# A minibinder for a catechol 2,3-dioxygenase-like enzyme

Our target is an Actinomycetes enzyme of the catechol 2,3-dioxygenase-like lactoylglutathione lyase family. The site we are looking at is a stretch of beta strands, together with the loop at the start of the chain.

Here is the target: MATWFSYEYSTDIAATRHFYGELVGLEQVWDTADDIAFVHDCVQLTFHRVDSVEQPDDWAHQPGWADGQLPDAPATRPVRSVSIALPPAAFRDAVARLRAAGVKTLRPEPFWVGYWSFVVQDPNRLTVELTDPNSPPP

And here is our starting binder, 92 residues long: SKALYYYEEAKNLLEEAAYYLEEEDDEEEGLRLVYEAMELIEEGFANGLVDPILQNNVEFIYRIAPISSKEFLAYILKLFAEVIEEFIKENQ

Predicted structure:
């Protein structure tokens, strides 16, 4: 059961449905003309259709994280992104699908930051991290 | 506690609001009950029993109530009522 809700806007519902449902592999729980929603664990990610929306200019990640490094110091400002932890097989399969689809990635391959991380941009320019916390380090 | 009574009443109003929204012709009453329930939850926060999950749900409902379908809103209200129920159990 979802107990936490994230709310975003999208100008391209079809692309958003494909990204989260097909490429990432999340369960879709709602699909109408104006709203789609996906669930992972206790979190529901909802997108509402709009004709236009201000999109993020850049990746939302901590300093150094983009280079596969653990942060040396705390972030100097809040960082907002979506993080989706997947079982090892689901992580590998989602990474393969996202790469095959040509989705914009922060790094071309998964990287180690205390867990396996793969960071992508969704169709709305949101920063989305996929993680695999259960596979061994490199 | 006084906060838990606010949350219990809010839960009941959310369930009732979902009924009015799903049974169609009294959308105005359904929405009135939604906003009344939100105010009760905010009173619970004011009485010192704040919870980030409850805060997130309140914010979400405020954002979707004016723009989303009544079917989607009713679905969310039922989920929130369950969240509140579990919160009350954990804080008795």

Every structure we discuss is computed, and each change in binding reflects how a prediction model rates that variant's interface, with nothing measured at the bench.

The binder meets the site with its third and fourth helices and the loop between them. Helix 3 runs along the target's T3, W4, F5 and Y7, the loop reaches its H48, and helix 4 stretches from its W30 back to its M1. Each variant is made from, and compared with, the best design so far, which we call the parent.

## R to L at position 63, S to L at position 68

With these two leucines, the variant comes out behind in the prediction. In the parent, R63 on helix 3 rests against target Y7, while loop residue S68 grazes target D35 and H48. The variant has no reliable placement. Leucine may be unwelcome beside that polar pair, but either replacement could be responsible, and we keep neither.

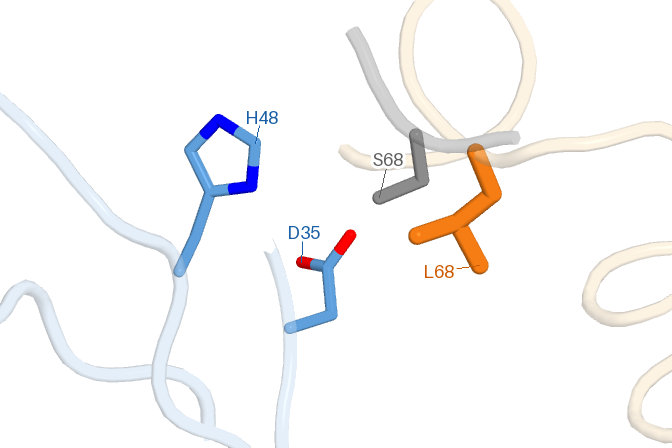
S to L at position 68 is shown near target D35 and H48, with the old side chain gray, the new one orange and target residues blue. The close-ups each come from a single predicted structure, whose polar contacts are dashed; a bond that most other predictions lack is treated as absent in the text.

## R to N at position 63

The calculation favors asparagine here, and this variant becomes the parent. N63 lies against target Y7 just as the arginine did, so the contacts do not explain the gain. Perhaps a short, neutral side chain is easier to accommodate than a long, charged one.

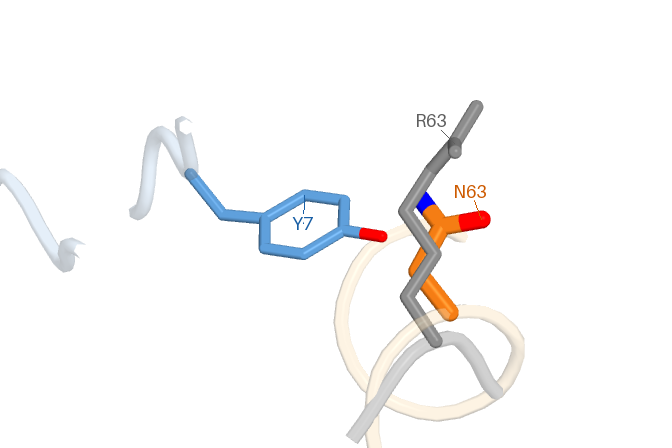
R to N at position 63 is shown beside target Y7.

## E to L at position 71, Y to K at position 75

This pair falls far behind in the prediction. On the parent's helix 4, E71 and Y75 both lean on target W30, and Y75 hydrogen-bonds to target Q44. The model cannot place the variant with confidence. Lysine has no ring to set against tryptophan, a plausible cost, though the leucine may contribute too.

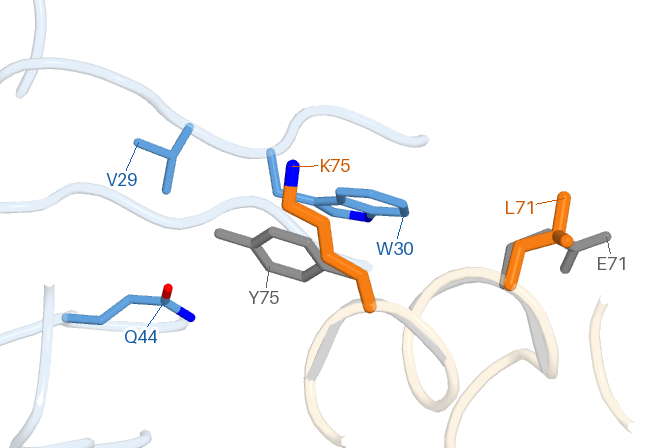
E to L at position 71 and Y to K at position 75 are laid onto the parent's pose, near target V29, W30 and Q44.

## I to L at position 64, F to L at position 72

These leucines are strongly disfavored by the calculation. The parent's I64 only brushes target Y7, whereas its F72 spans target W30, D35 and T46. No dependable complex emerges for the variant. Suspicion falls on position 72, since leucine stays hydrophobic but gives up the ring's reach and flat face.

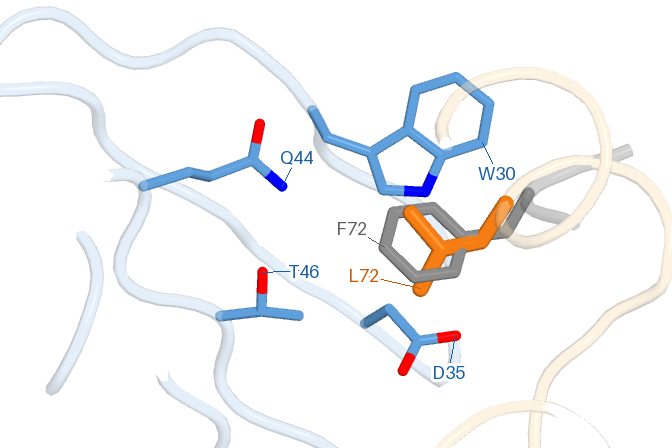
F to L at position 72 appears among target W30, D35, Q44 and T46.

## N to L at position 56, E to Y at position 86

The prediction puts this variant far behind. In the parent, N56 sits against target W4 and hydrogen-bonds to the backbone of target F5, while E86 has no lasting contact. The variant's position is uncertain, but a leucine side chain cannot form that bond, which may explain the loss.

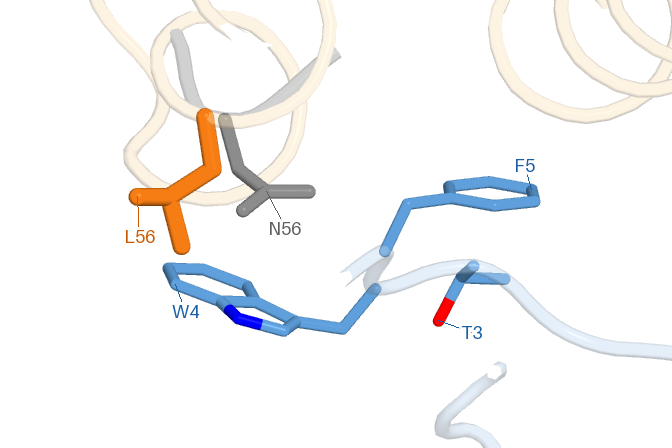
N to L at position 56 is overlaid on the parent's pose, beside target T3, W4 and F5.

## N to V at position 56, E to M at position 86

Valine and methionine are heavily disfavored by the calculation as well. Again the amide that bonds to the backbone of target F5 is gone, and the binder finds no convincing fit. The two variants point toward N56, although both also remove the binder's E86.

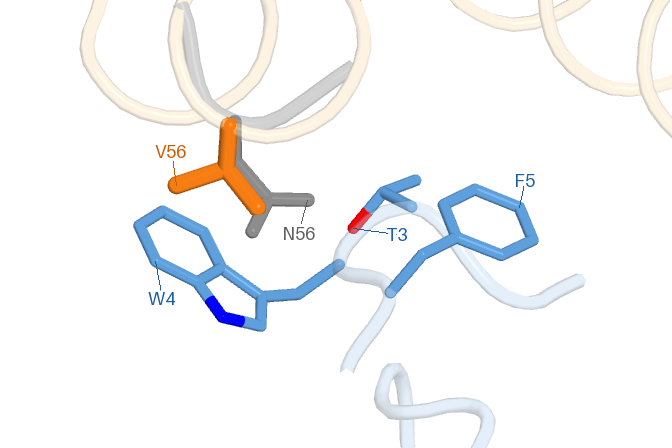
N to V at position 56 is overlaid on the parent's pose, with target T3, W4 and F5.

## F to V at position 72, E to V at position 82

With two valines, the design comes out far behind in the prediction. The parent's F72 covers target W30, D35 and T46, and its E82 touches target M1. The new arrangement is too uncertain to read. Valine is probably too small to stand in for the ring, though we cannot separate that from the change at 82.

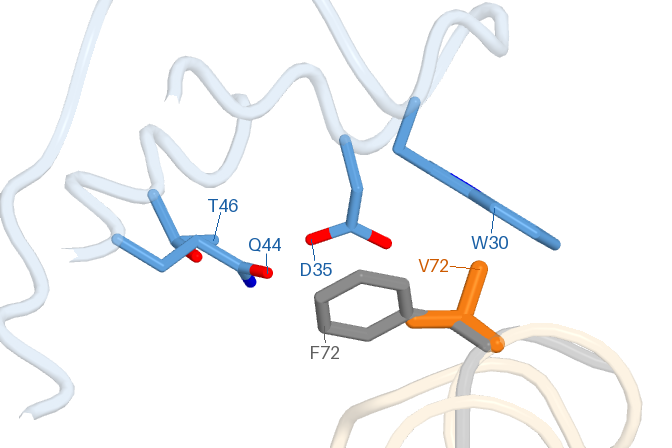
F to V at position 72 is laid onto the parent's pose, among target W30, D35, Q44 and T46.

## N to K at position 63, I to H at position 67

The calculation disfavors this combination by a wide margin. In the parent, N63 meets target Y7 and I67 meets target H48; the variant has no trustworthy placement. Lysine brings back a long, positive side chain like the original arginine, which might hurt, but the histidine could matter as much.

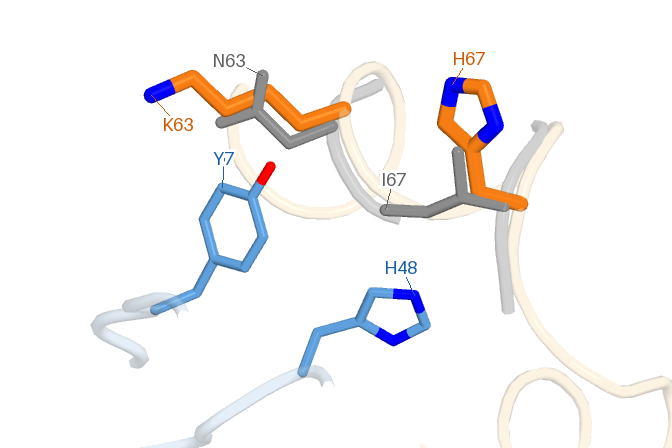
N to K at position 63 and I to H at position 67 are overlaid on the parent's pose, by target Y7 and H48.

## I to V at position 61, I to Q at position 67

This variant comes out ahead in the prediction, and both replacements carry forward. Position 61 makes no consistent target contact with either side chain. Q67 keeps the contact with target H48 and adds a hydrogen bond to target Y7, while the binder's S68 gains one to target D35. Glutamine's amide seems suited to this polar edge, although an indirect contribution from the valine remains possible.

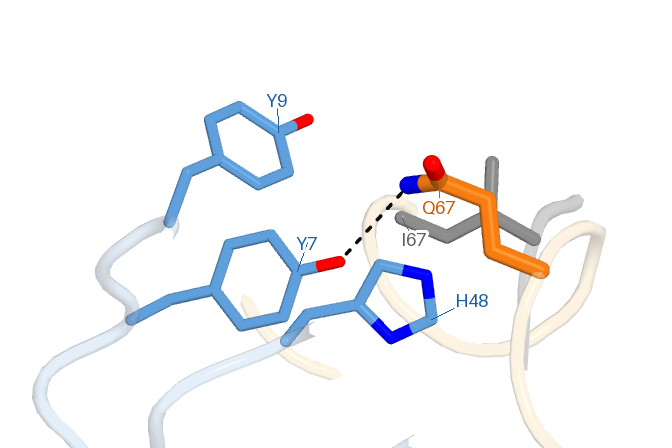
I to Q at position 67 is shown with target Y7, Y9 and H48.

## N to D at position 63, L to F at position 79

Together, these replacements are sharply disfavored by the calculation. The parent sets N63 against target Y7 and L79 against target F5, and the model cannot settle on a complex for the variant. Phenylalanine may crowd its neighbors, or aspartate's charge may sit poorly against the tyrosine ring.

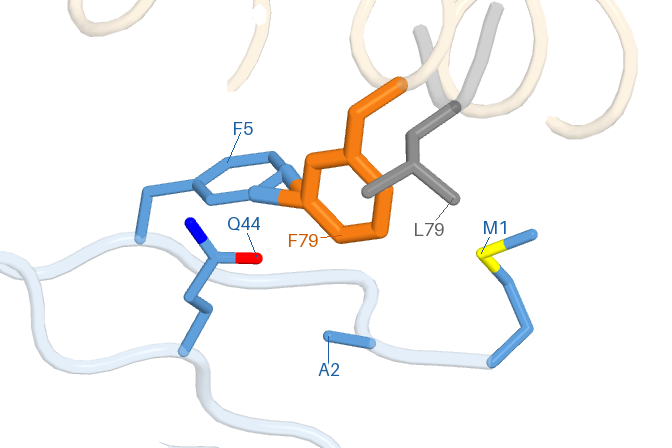
L to F at position 79 appears near target M1, A2, F5 and Q44.

## F to W at position 80

This single replacement lands far behind in the prediction. Neither ring makes steady contact with the target, yet the binder's I53 loses its contact with target W4. The effect looks indirect: the larger tryptophan may disturb how the binder's own helices fit together.

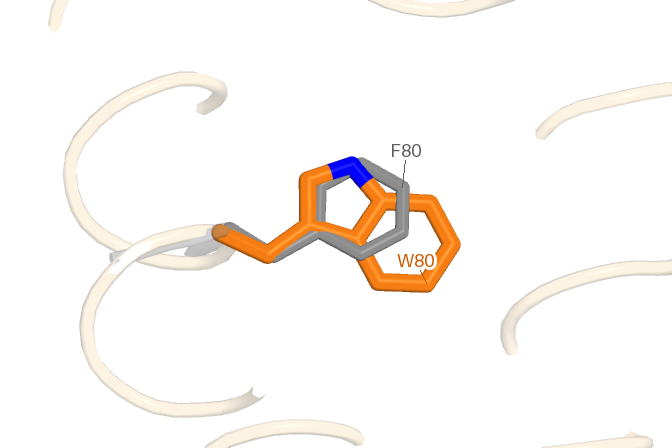
F to W at position 80 is shown with no target residue close enough to draw.

## Y to T at position 75, I to L at position 76

The calculation strongly disfavors this pair. In the parent, Y75 engages target W30 and Q44, and I76 rests on target F5. We have no reliable picture of the new contacts. Threonine keeps a hydroxyl but probably lacks the reach to do tyrosine's job, and leucine's different branching may add to the cost.

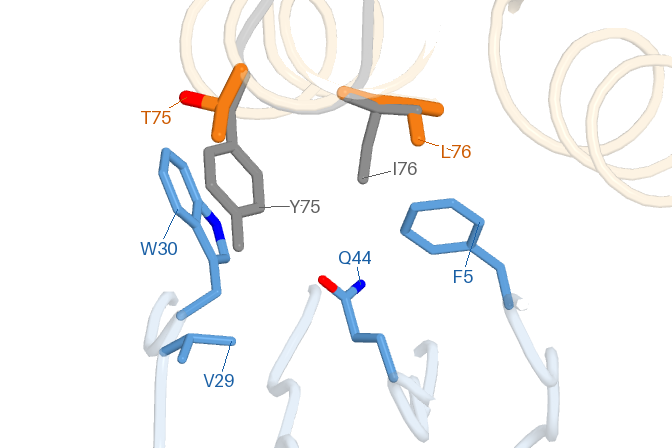
Y to T at position 75 and I to L at position 76 are laid onto the parent's pose, near target F5, V29, W30 and Q44.

## N to F at position 63, E to K at position 82

The prediction puts this variant ahead, and it becomes the parent. Where N63 touches only target Y7, F63 lies against Y7, Y9 and H48. K82 keeps the contact with target M1. The neighbors adjust: binder Q67 gains contact with target Y9 but loses its hydrogen bond to Y7, and binder I64 loses contact with Y7. A ring nestling among three target rings is an appealing explanation, though the lysine may share the credit.

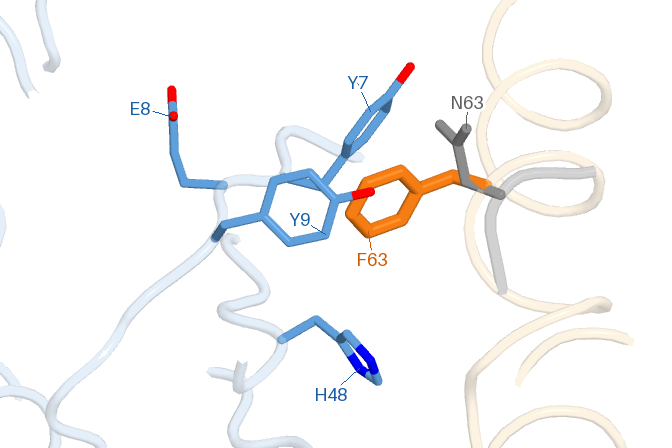
N to F at position 63 is shown with target Y7, E8, Y9 and H48.

## I to L at position 53, N to Q at position 56

These conservative replacements come out far behind in the prediction. The parent's I53 lies over target T3 and W4, and its N56 bonds to the backbone of target F5. The variant cannot be placed reliably. Glutamine retains the amide, but its extra carbon may misalign that bond, and leucine may fit differently too.

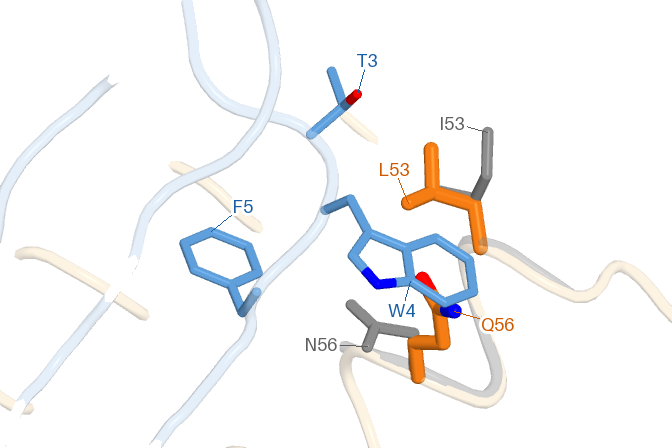
I to L at position 53 and N to Q at position 56 are overlaid on the parent's pose, beside target T3, W4 and F5.

## F to E at position 60, E to K at position 71

This combination is heavily disfavored by the calculation. In the parent, F60 covers target F5, Y7 and T46, and E71 touches target W30. No clear arrangement emerges afterward. Burying a carboxylate in place of a central ring is likely costly, whatever the charge reversal at 71 adds.

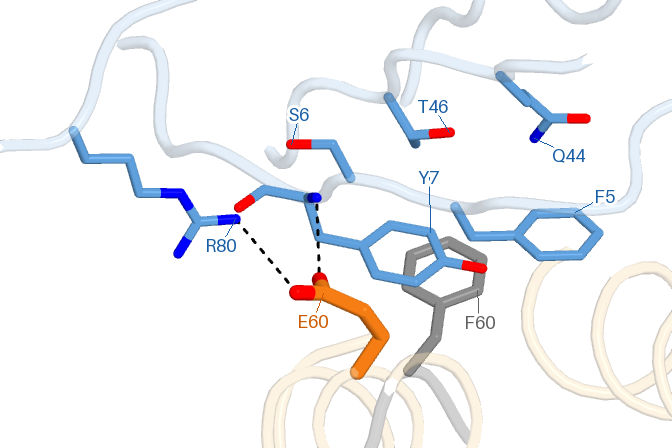
F to E at position 60 appears among the target's F5, S6, Y7, Q44, T46 and R80.

## E to M at position 59, S to R at position 68

With methionine and arginine, the design drops far behind in the prediction. The parent's E59 just skims target Y7, but its S68 now hydrogen-bonds to target D35 and H48. The variant's contacts are unresolved. Arginine can pair with aspartate, yet it may be too long for a space that fits serine.

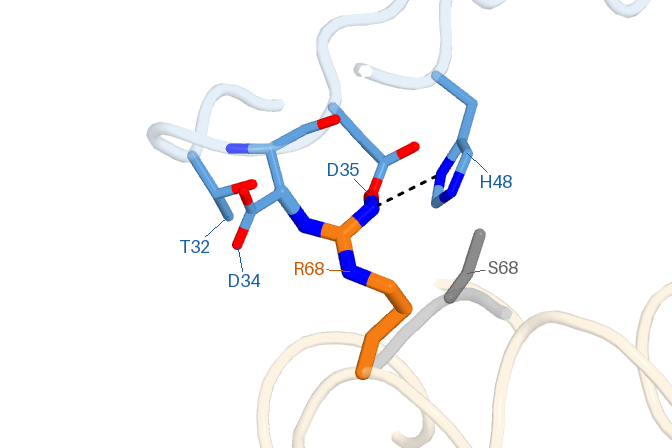
S to R at position 68 is shown near target T32, D34, D35 and H48.

## P to L at position 52, F to L at position 60

The calculation disfavors these two leucines by a large margin. Position 52 only grazes target W4, before and after. L60 still touches target F5 and Y7 but no longer reaches T46. That suggests the ring's size matters here, although removing the proline could also alter helix 3.

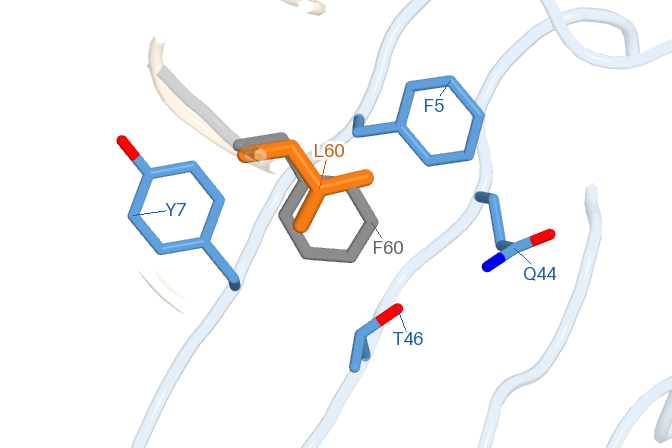
F to L at position 60 is shown with target F5, Y7, Q44 and T46.

## The final design and what this target wants

Our best design is the one made by N to F at position 63 and E to K at position 82. It differs from the start at V61, F63, Q67 and K82, and comes out far ahead of it in the prediction, with a confidently modelled interface.

Here is its sequence: SKALYYYEEAKNLLEEAAYYLEEEDDEEEGLRLVYEAMELIEEGFANGLVDPILQNNVEFVYFIAPQSSKEFLAYILKLFAKVIEEFIKENQ

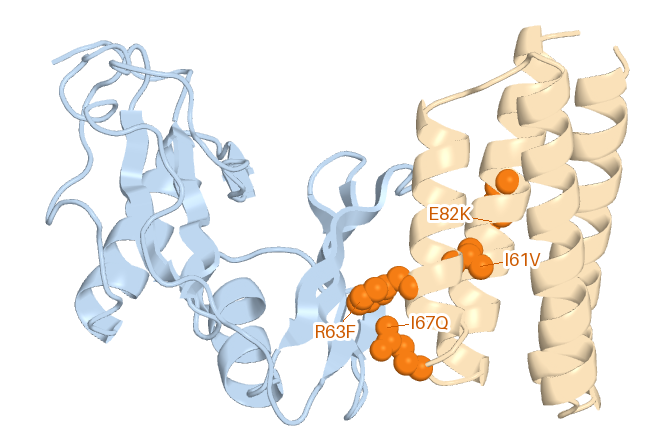
The whole final complex shows the target in pale blue and the binder in pale orange, with side chains that differ from the start as orange spheres.

So what do the predictions favor? First, they favor aromatic side chains over the strands. Binder F60 covers target F5, Y7 and T46; F63 meets target Y7, Y9 and H48; and F72 and Y75 share target W30, with Y75 also bonding to target Q44. The binder's I53, I76, L79 and V83 add hydrophobic packing near the start of the target chain, where K82 touches target M1.

They also favor neutral polar residues of fitting length. Binder N56 and N57 hydrogen-bond to the target backbone at F5 and T3, respectively. In the final loop, Q67 bonds to target Y9, and the small S68 to target D35 and H48.

The predictions disfavor variants that remove the rings at binder positions 60, 72 or 75, replace N56, or enlarge S68. Those lessons are inferences from paired replacements. The warning against tryptophan at binder position 80 rests on a single replacement, and it suggests avoiding extra bulk there even though that residue makes no steady contact with the target.